The target is the ATP10 protein from Bacteroidota.

Target sequence: MKRLSLTLAALFIVINISNAQVGDSFPEMTGTSLTDDEITVPSATQDKMTLIGIAFSKKAEDDLKTWFQPVWERFIREADPNALIPEMKPDVNVVFIPMFTGLKRGASGSALRKMQKDVDEKLHPHVIVYSGKMGDYEDQLNMTEKDQPYFFVVNKKGEIIYATAGRSSMKKLNEVEELVTDY

Starting minibinder sequence: LRFSLDDDDDDDDELLDLREFREWLKNASDEDAEEARSSEEGFDRVFMKFVMDGVMSWIDFLNRIINR

Structure prediction before any mutation:
Amino acid sequence: MKRLSLTLAALFIVINISNAQVGDSFPEMTGTSLTDDEITVPSATQDKMTLIGIAFSKKAEDDLKTWFQPVWERFIREADPNALIPEMKPDVNVVFIPMFTGLKRGASGSALRKMQKDVDEKLHPHVIVYSGKMGDYEDQLNMTEKDQPYFFVVNKKGEIIYATAGRSSMKKLNEVEELVTDY
Amino acid sequence: LRFSLDDDDDDDDELLDLREFREWLKNASDEDAEEARSSEEGFDRVFMKFVMDGVMSWIDFLNRIINR
């Protein structure tokens, strides 16, 4: 009895150490949405699947911007009820999280206010400004390259089921769509 | 310049934007570059402008998808 329990514990530890991203819980991250609400992901978004996009450098923004249009078209905008072909849109939470860490935290208040003023209100629920320590997030999310965005699909249990980085592509968008589309 | 680097936040050591800003500062000769070299307060103010340029670019791109 004791020897079997120790064996299972040792195996569990090794497995967790070697695969720290997909299959793990998404770490709780608290920021301010452009709706001026304090939001903690994933706990606030567990009503359905969630697509989370993260960036923490100006250089990552070139790749991040390639996601804005196709994510809007596939996952955010309302289906057109008058379309000639009925649209079936996934029911998914989408959030983009710019992270302000280190010295950049001094800009986070100005960034939040400027975005609240100038970003279209339809997008306000979809942007969460994080200001705080980077802490363990880089390791937990395997965000080792600072010059690209990171995208995650998180299920209703708060678990990471998909992770990718860099520019958008048809392949990545199709993979996300398949994961967030329930039948 | 180096005044801001002694802050208590370890995250500055890994901050790509701060590295990129320092690289820009090596060769820049405009009024902002002179201000950033002159004092810790000047450095921080000009770095905040550098950060806010990225924020403005975010806003512009986000709005383009709505206003098409």

All structures and outcomes here are computed predictions, and none has been tested by experiment.

The first variant carries D13E in the binder's first helix, where Asp13 makes no steady contact with the target. Predicted affinity is higher, and this becomes the parent sequence. Glu13 packs against the target's Phe56, Thr101 and Met134 and forms a salt bridge with Lys146. The extra methylene probably supplies reach that aspartate lacks, outweighing the nearby negative charge of the target's Glu138.

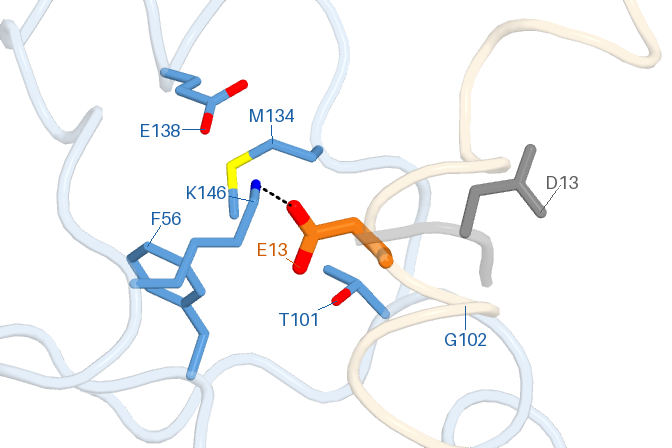
D13E near the target's Phe56, Thr101, Met134, Glu138 and Lys146, with the old side chain gray, the new one orange and target residues blue. Throughout, dashed lines are the polar contacts of just the one model drawn; only those that persist from model to model count as bonds in the text.

D12Q+F47R+I65V changes Asp12, which grazes the target's Lys146, and two residues of the binder's third helix: Phe47, against the target's Leu103 and Lys104, and Ile65, against its Phe68, Gln69 and Trp72. The predicted effect is strongly negative. Gln12 finds no steady partner, Val65 keeps the same neighbors, and Arg47 packs on Leu103 and hydrogen-bonds to its backbone but leaves Lys104. Replacing an aromatic ring with a positive charge near that lysine may be costly, though the substitutions are not separated.

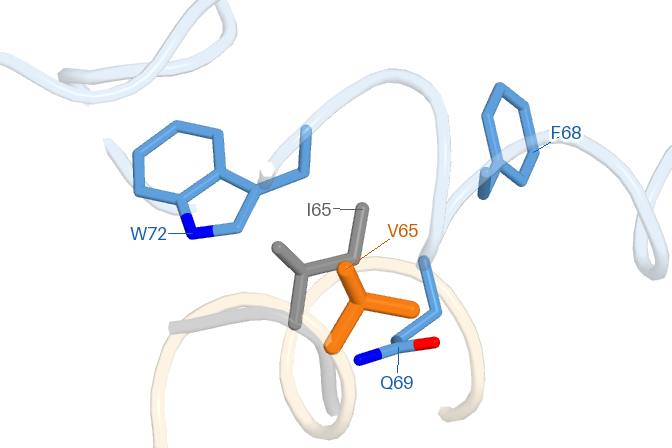
I65V beside the target's Phe68, Gln69 and Trp72.

In E14V+M56Q+W58L, the outgoing Glu14 lies on the target's Gly102 and Leu103, and Met56 on its Lys114. The binder's Trp58 hydrogen-bonds to the target's Glu61 and packs among Leu64, Phe68, Phe96, Pro98 and Met115. Predicted affinity is about the same, so the parent stays. Val14 keeps its neighbors, Gln56 hydrogen-bonds to Lys114, and Leu58 touches only Phe68. New polar contacts, including a salt bridge from the binder's Asp17 to the target's Lys104, may offset the lost packing.

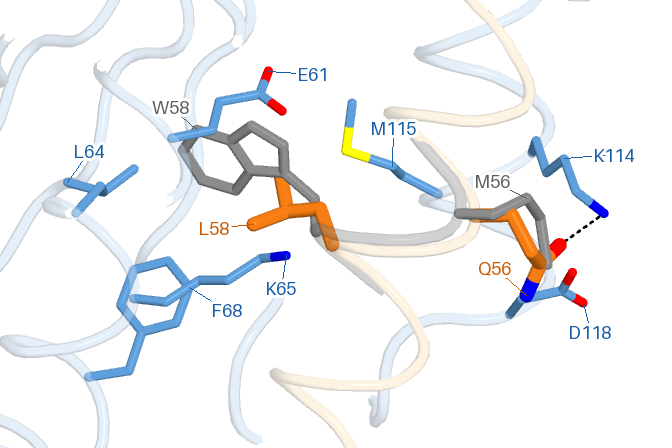
W58L and M56Q with the target's Glu61, Leu64, Lys65, Phe68, Lys114, Met115 and Asp118.

N63I replaces a third-helix asparagine that hydrogen-bonds to the backbone of the target's Asp118 and Asp120 and rests on Val119. The substitution is predicted to weaken binding and is dropped. Ile63 only brushes Asp118. Its hydrocarbon side chain cannot make those hydrogen bonds, which likely explains the loss.

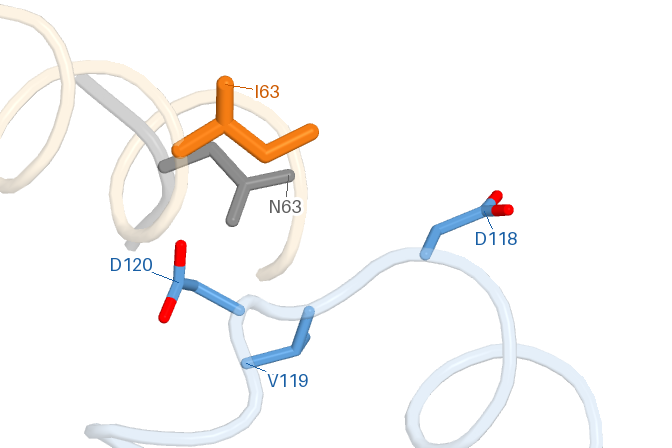
N63I next to the target's Asp118, Val119 and Asp120.

L18F alters a first-helix leucine that packs against the target's Leu103. The predicted effect is neutral, and Leu18 is retained. Phe18 meets the same leucine and nothing else, so the larger ring appears to add little.

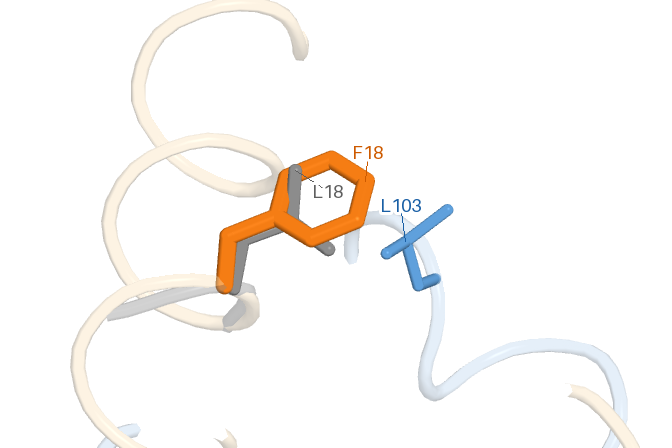
L18F beside the target's Leu103.

D17N+F61S+R68Q touches both ends of the interface. Asp17 hydrogen-bonds to the backbone of the target's Leu103 and packs on Leu103 and Lys104, Phe61 lies against the target's Lys65 and Phe68, and the binder's terminal Arg68 grazes the target's Gln69. This variant is predicted to stabilize the complex and becomes the parent sequence. Asn17 keeps its contacts with Leu103, Ser61 has the same neighbors as the ring it replaces, and Gln68 hydrogen-bonds to Gln69. That amide pairing may help, as may removing a charge from the binder's acidic stretch, but neither is isolated.

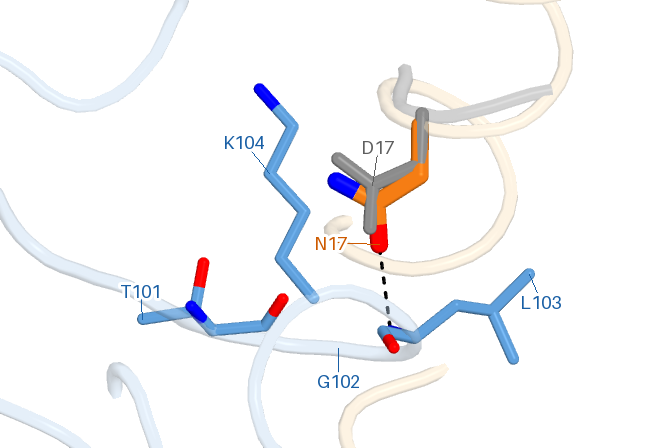
D17N alongside the target's Thr101, Gly102, Leu103 and Lys104.

S61F restores phenylalanine where the binder's Ser61 meets the target's Lys65 and Phe68. Predicted affinity hardly moves, and serine stays. The ring contacts the same residues, which suggests that size matters little here and that the preceding gain comes from D17N, R68Q or both.

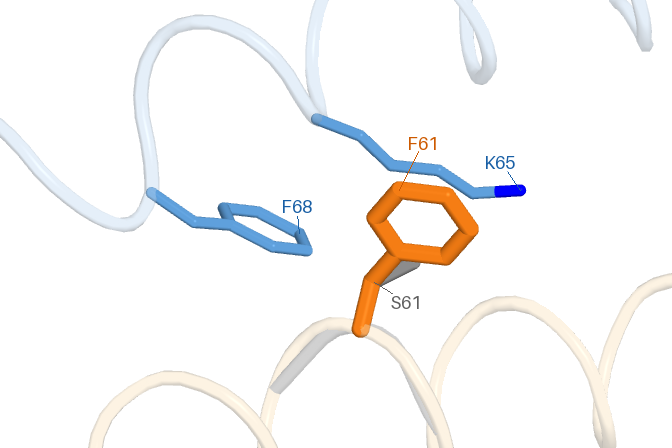
S61F with the target's Lys65 and Phe68.

L62S removes a third-helix leucine from a hydrophobic patch formed by the target's Phe68, Val119, Leu123 and Val127. The complex is predicted to be about as stable as before, and the parent is unchanged. Ser62 reaches only Phe68, while the binder's Trp58 picks up Val127. The tryptophan may partly compensate, but the contacts do not fully explain this tolerance.

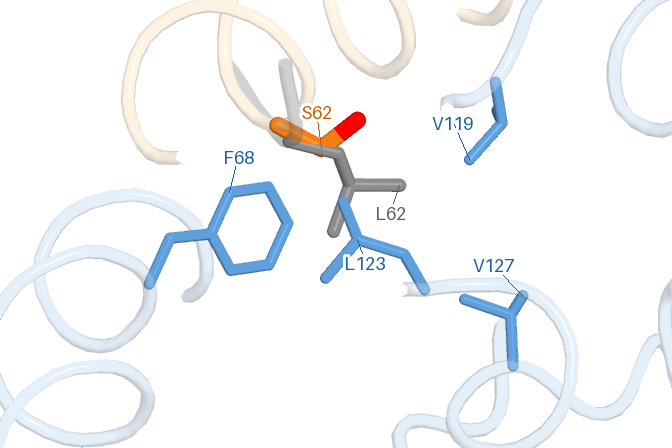
L62S facing the target's Phe68, Val119, Leu123 and Val127.

D12N+F47V+I66L revisits Asp12, at the fringe of the target's Lys146, and Phe47, on its Leu103 and Lys104. It also changes Ile66, which packs against the target's Trp72, Asp120, Lys122 and Leu123. Predicted affinity is lower, so the variant is set aside. Leu66 keeps those neighbors, Asn12 has no steady contact, and Val47 touches only Leu103. The binder's Asp10 also loses its salt bridge to the target's Arg105. Both unfavorable variants that replace Phe47 lose its contact with Lys104, hinting that the ring matters, but both also remove the charge of Asp12.

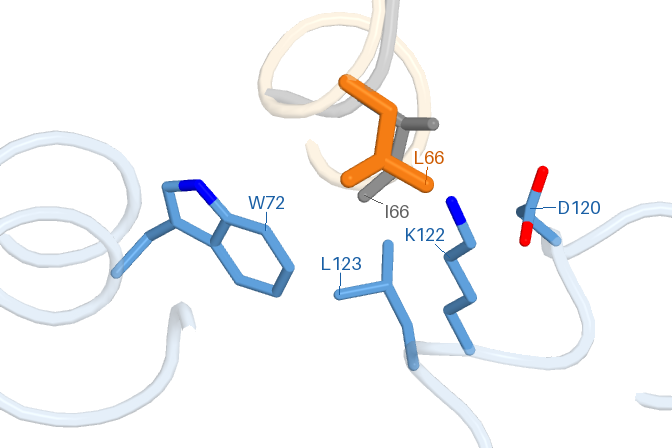
I66L among the target's Trp72, Asp120, Lys122 and Leu123.

With I65M, the residue replaced is a third-helix isoleucine lying on the target's Phe68 and Trp72. No real change in binding is predicted, and isoleucine remains. Met65 packs on the same rings, which seem to accept a flexible nonpolar chain as readily as a branched one.

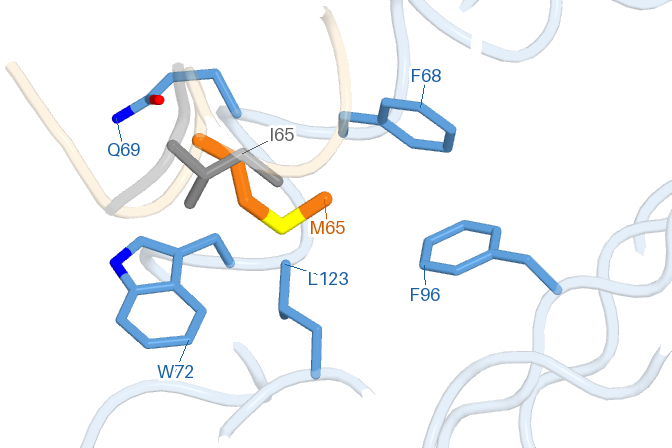
I65M near the target's Phe68, Gln69, Trp72, Phe96 and Leu123.

D8I falls in a binder loop, where Asp8 has no steady target contact. The predicted effect is negligible, and the substitution is not kept. Ile8 finds no partner either, so the position probably lies outside the interface.

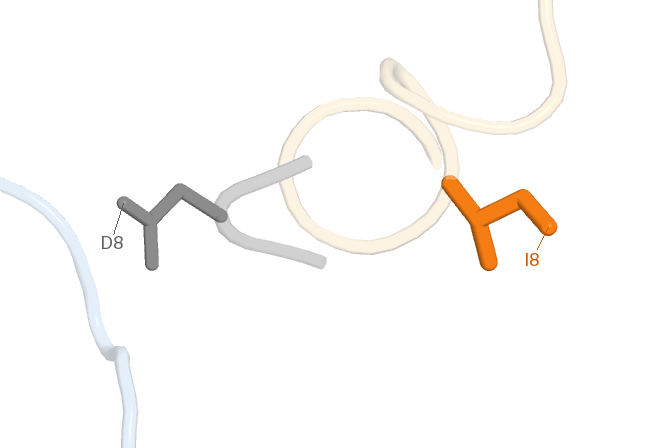
D8I, with no target residue close enough to be drawn.

V55A+L62M+I65V changes the nonpolar face of the third helix. Val55 contacts the target's Phe100, Ala111 and Lys114, Leu62 its Phe68, Val119, Leu123 and Val127, and Ile65 its Phe68 and Trp72. Predicted affinity stays level with that of the parent, which is retained. Ala55 touches only Ala111, Met62 loses Val119, and Val65 adds Gln69. This face seems forgiving of changes in size, making I65V a less likely cause of the large loss with D12Q+F47R+I65V.

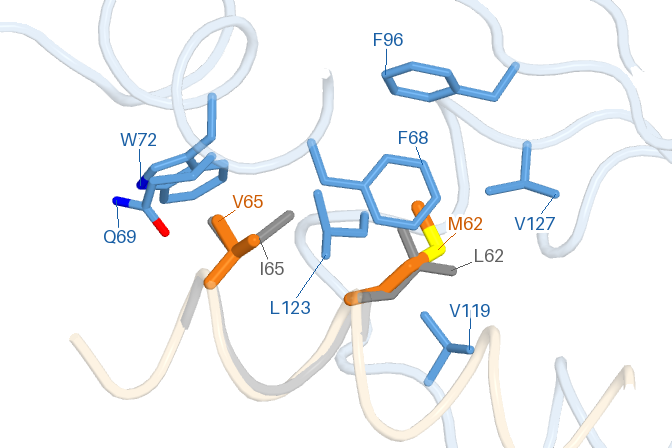
L62M and I65V with the target's Phe68, Gln69, Trp72, Phe96, Val119, Leu123 and Val127.

In D10S+M48Q+S61E, the original loop residue Asp10 forms a salt bridge with the target's Arg105 and packs on Lys133. Met48 rests on the target's Ala107, and Ser61 on its Lys65 and Phe68. The variant is predicted to destabilize the complex greatly and is rejected. Gln48 and Glu61 keep their neighbors, but Ser10 has no steady contact, the binder shifts, and its Glu13 leaves the target's Thr101 and Met134. The Asp10 salt bridge is also lost in the neutral L62S variant, so it is unlikely to be the whole explanation. Putting polar or charged groups beside Ala107 and Phe68 may contribute.

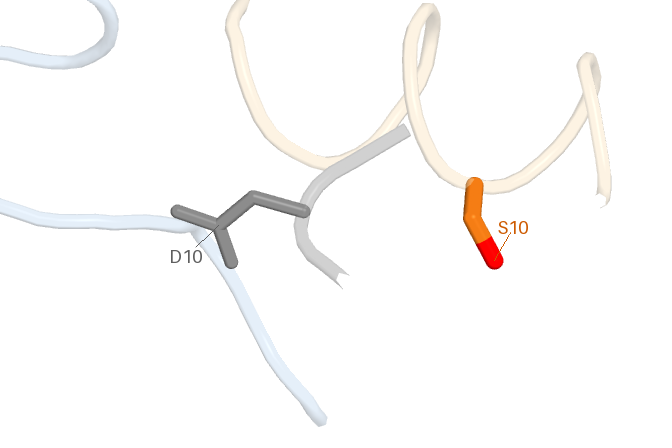
D10S, with no target residue near enough to be shown.

E13N+L16I+F50P replaces Glu13, which hydrogen-bonds to the target's Thr101, packs on Met134 and pairs with Lys146. It also replaces Leu16, against the target's Ser57 and Lys146, and Phe50, against its Lys104. Predicted affinity is much lower, and the parent stands. The binder moves, leaving Asn13 just brushing the target's Gly106, Ile16 just brushing its Leu103, and Pro50 without a steady contact. Asparagine lacks glutamate's reach and charge, and proline may distort the third helix, so either could plausibly drive the loss.

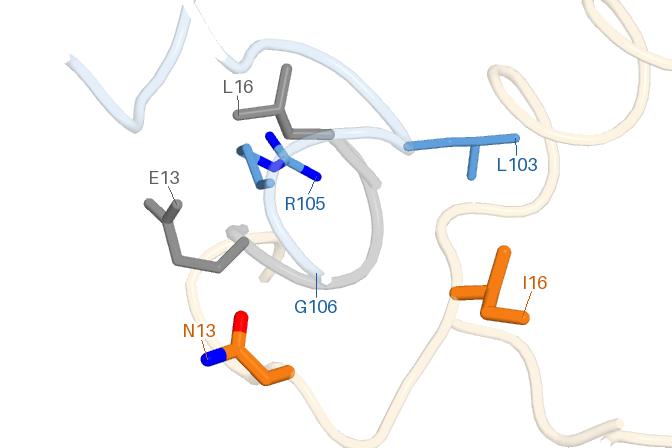
E13N and L16I with the target's Leu103, Arg105 and Gly106.

L18R+E20Q+L62V involves Leu18, on the target's Leu103, and Leu62, on its Phe68, Val119, Leu123 and Val127. It also changes the first-helix Glu20, which packs on the target's Ser57 and Lys58, hydrogen-bonds to the Lys58 backbone and forms a salt bridge with Lys104. The variant is predicted to weaken binding sharply and is not adopted. Arg18 has no steady contact, Gln20 makes only a hydrogen bond to Lys104, and Val62 loses Val127. Since even serine is tolerated at position 62, the likelier causes are the lost nonpolar contact at 18 and the lost acid at 20, in a region rich in target lysines.

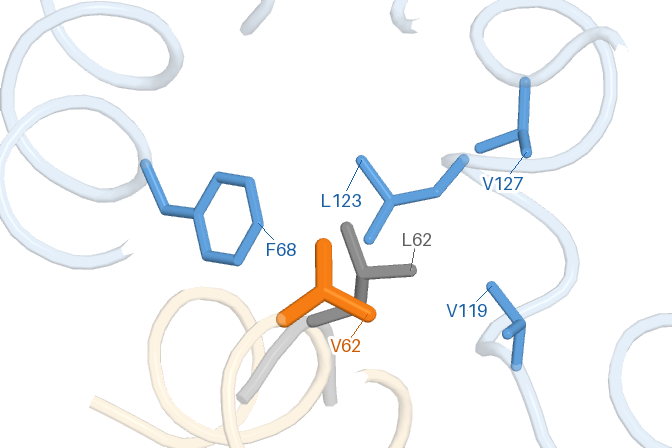
L62V beside the target's Phe68, Val119, Leu123 and Val127.

The best design overall carries D13E+D17N+F61S+R68Q. It has higher predicted affinity than the starting sequence and a confidently modelled interface.

Final sequence: LRFSLDDDDDDDEELLNLREFREWLKNASDEDAEEARSSEEGFDRVFMKFVMDGVMSWIDSLNRIINQ

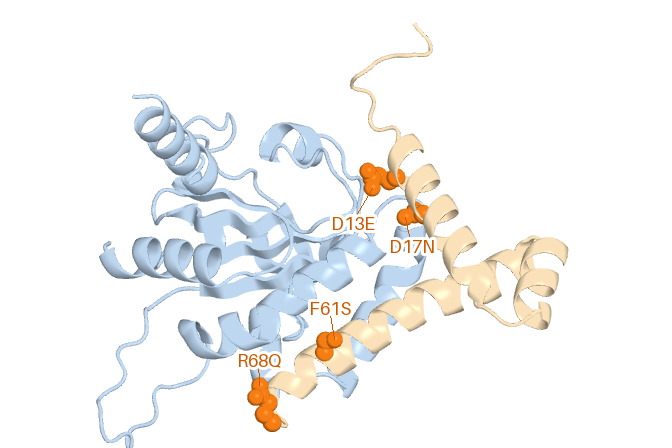
The whole final complex, with the target pale blue, the binder pale orange and side chains that differ from the start as orange spheres.

The predictions favor a binder with acidic side chains facing the target's basic residues. The clearest case is glutamate at binder position 13, long enough to reach the target's Lys146 and Thr101. Glu20 and Asp10, paired with the target's Lys104 and Arg105, also seem worth keeping, though neither is changed alone. Around the target's Leu103, the favored design has leucine or phenylalanine at binder position 18 and phenylalanine at 47. Amides suit other sites: the binder's Asn63 bonds to the target backbone at Asp118 and Asp120, and Asn17 and Gln68 belong to a favorable combination.

The third helix covers the nonpolar surface around the target's Phe68, Trp72, Met115 and Leu123, using Trp58, Ile59, Leu62, Ile65 and Ile66. Ile59 is untested, but the predictions tolerate individual swaps at binder positions 61, 62 and 65, and even leucine at 58 within a combination, so extensive contact does not by itself make a residue essential. They argue against isoleucine at 63 and, less certainly because these substitutions come in groups, against arginine at 18 or 47, proline at 50, and removing the acids at 10, 12, 13 or 20.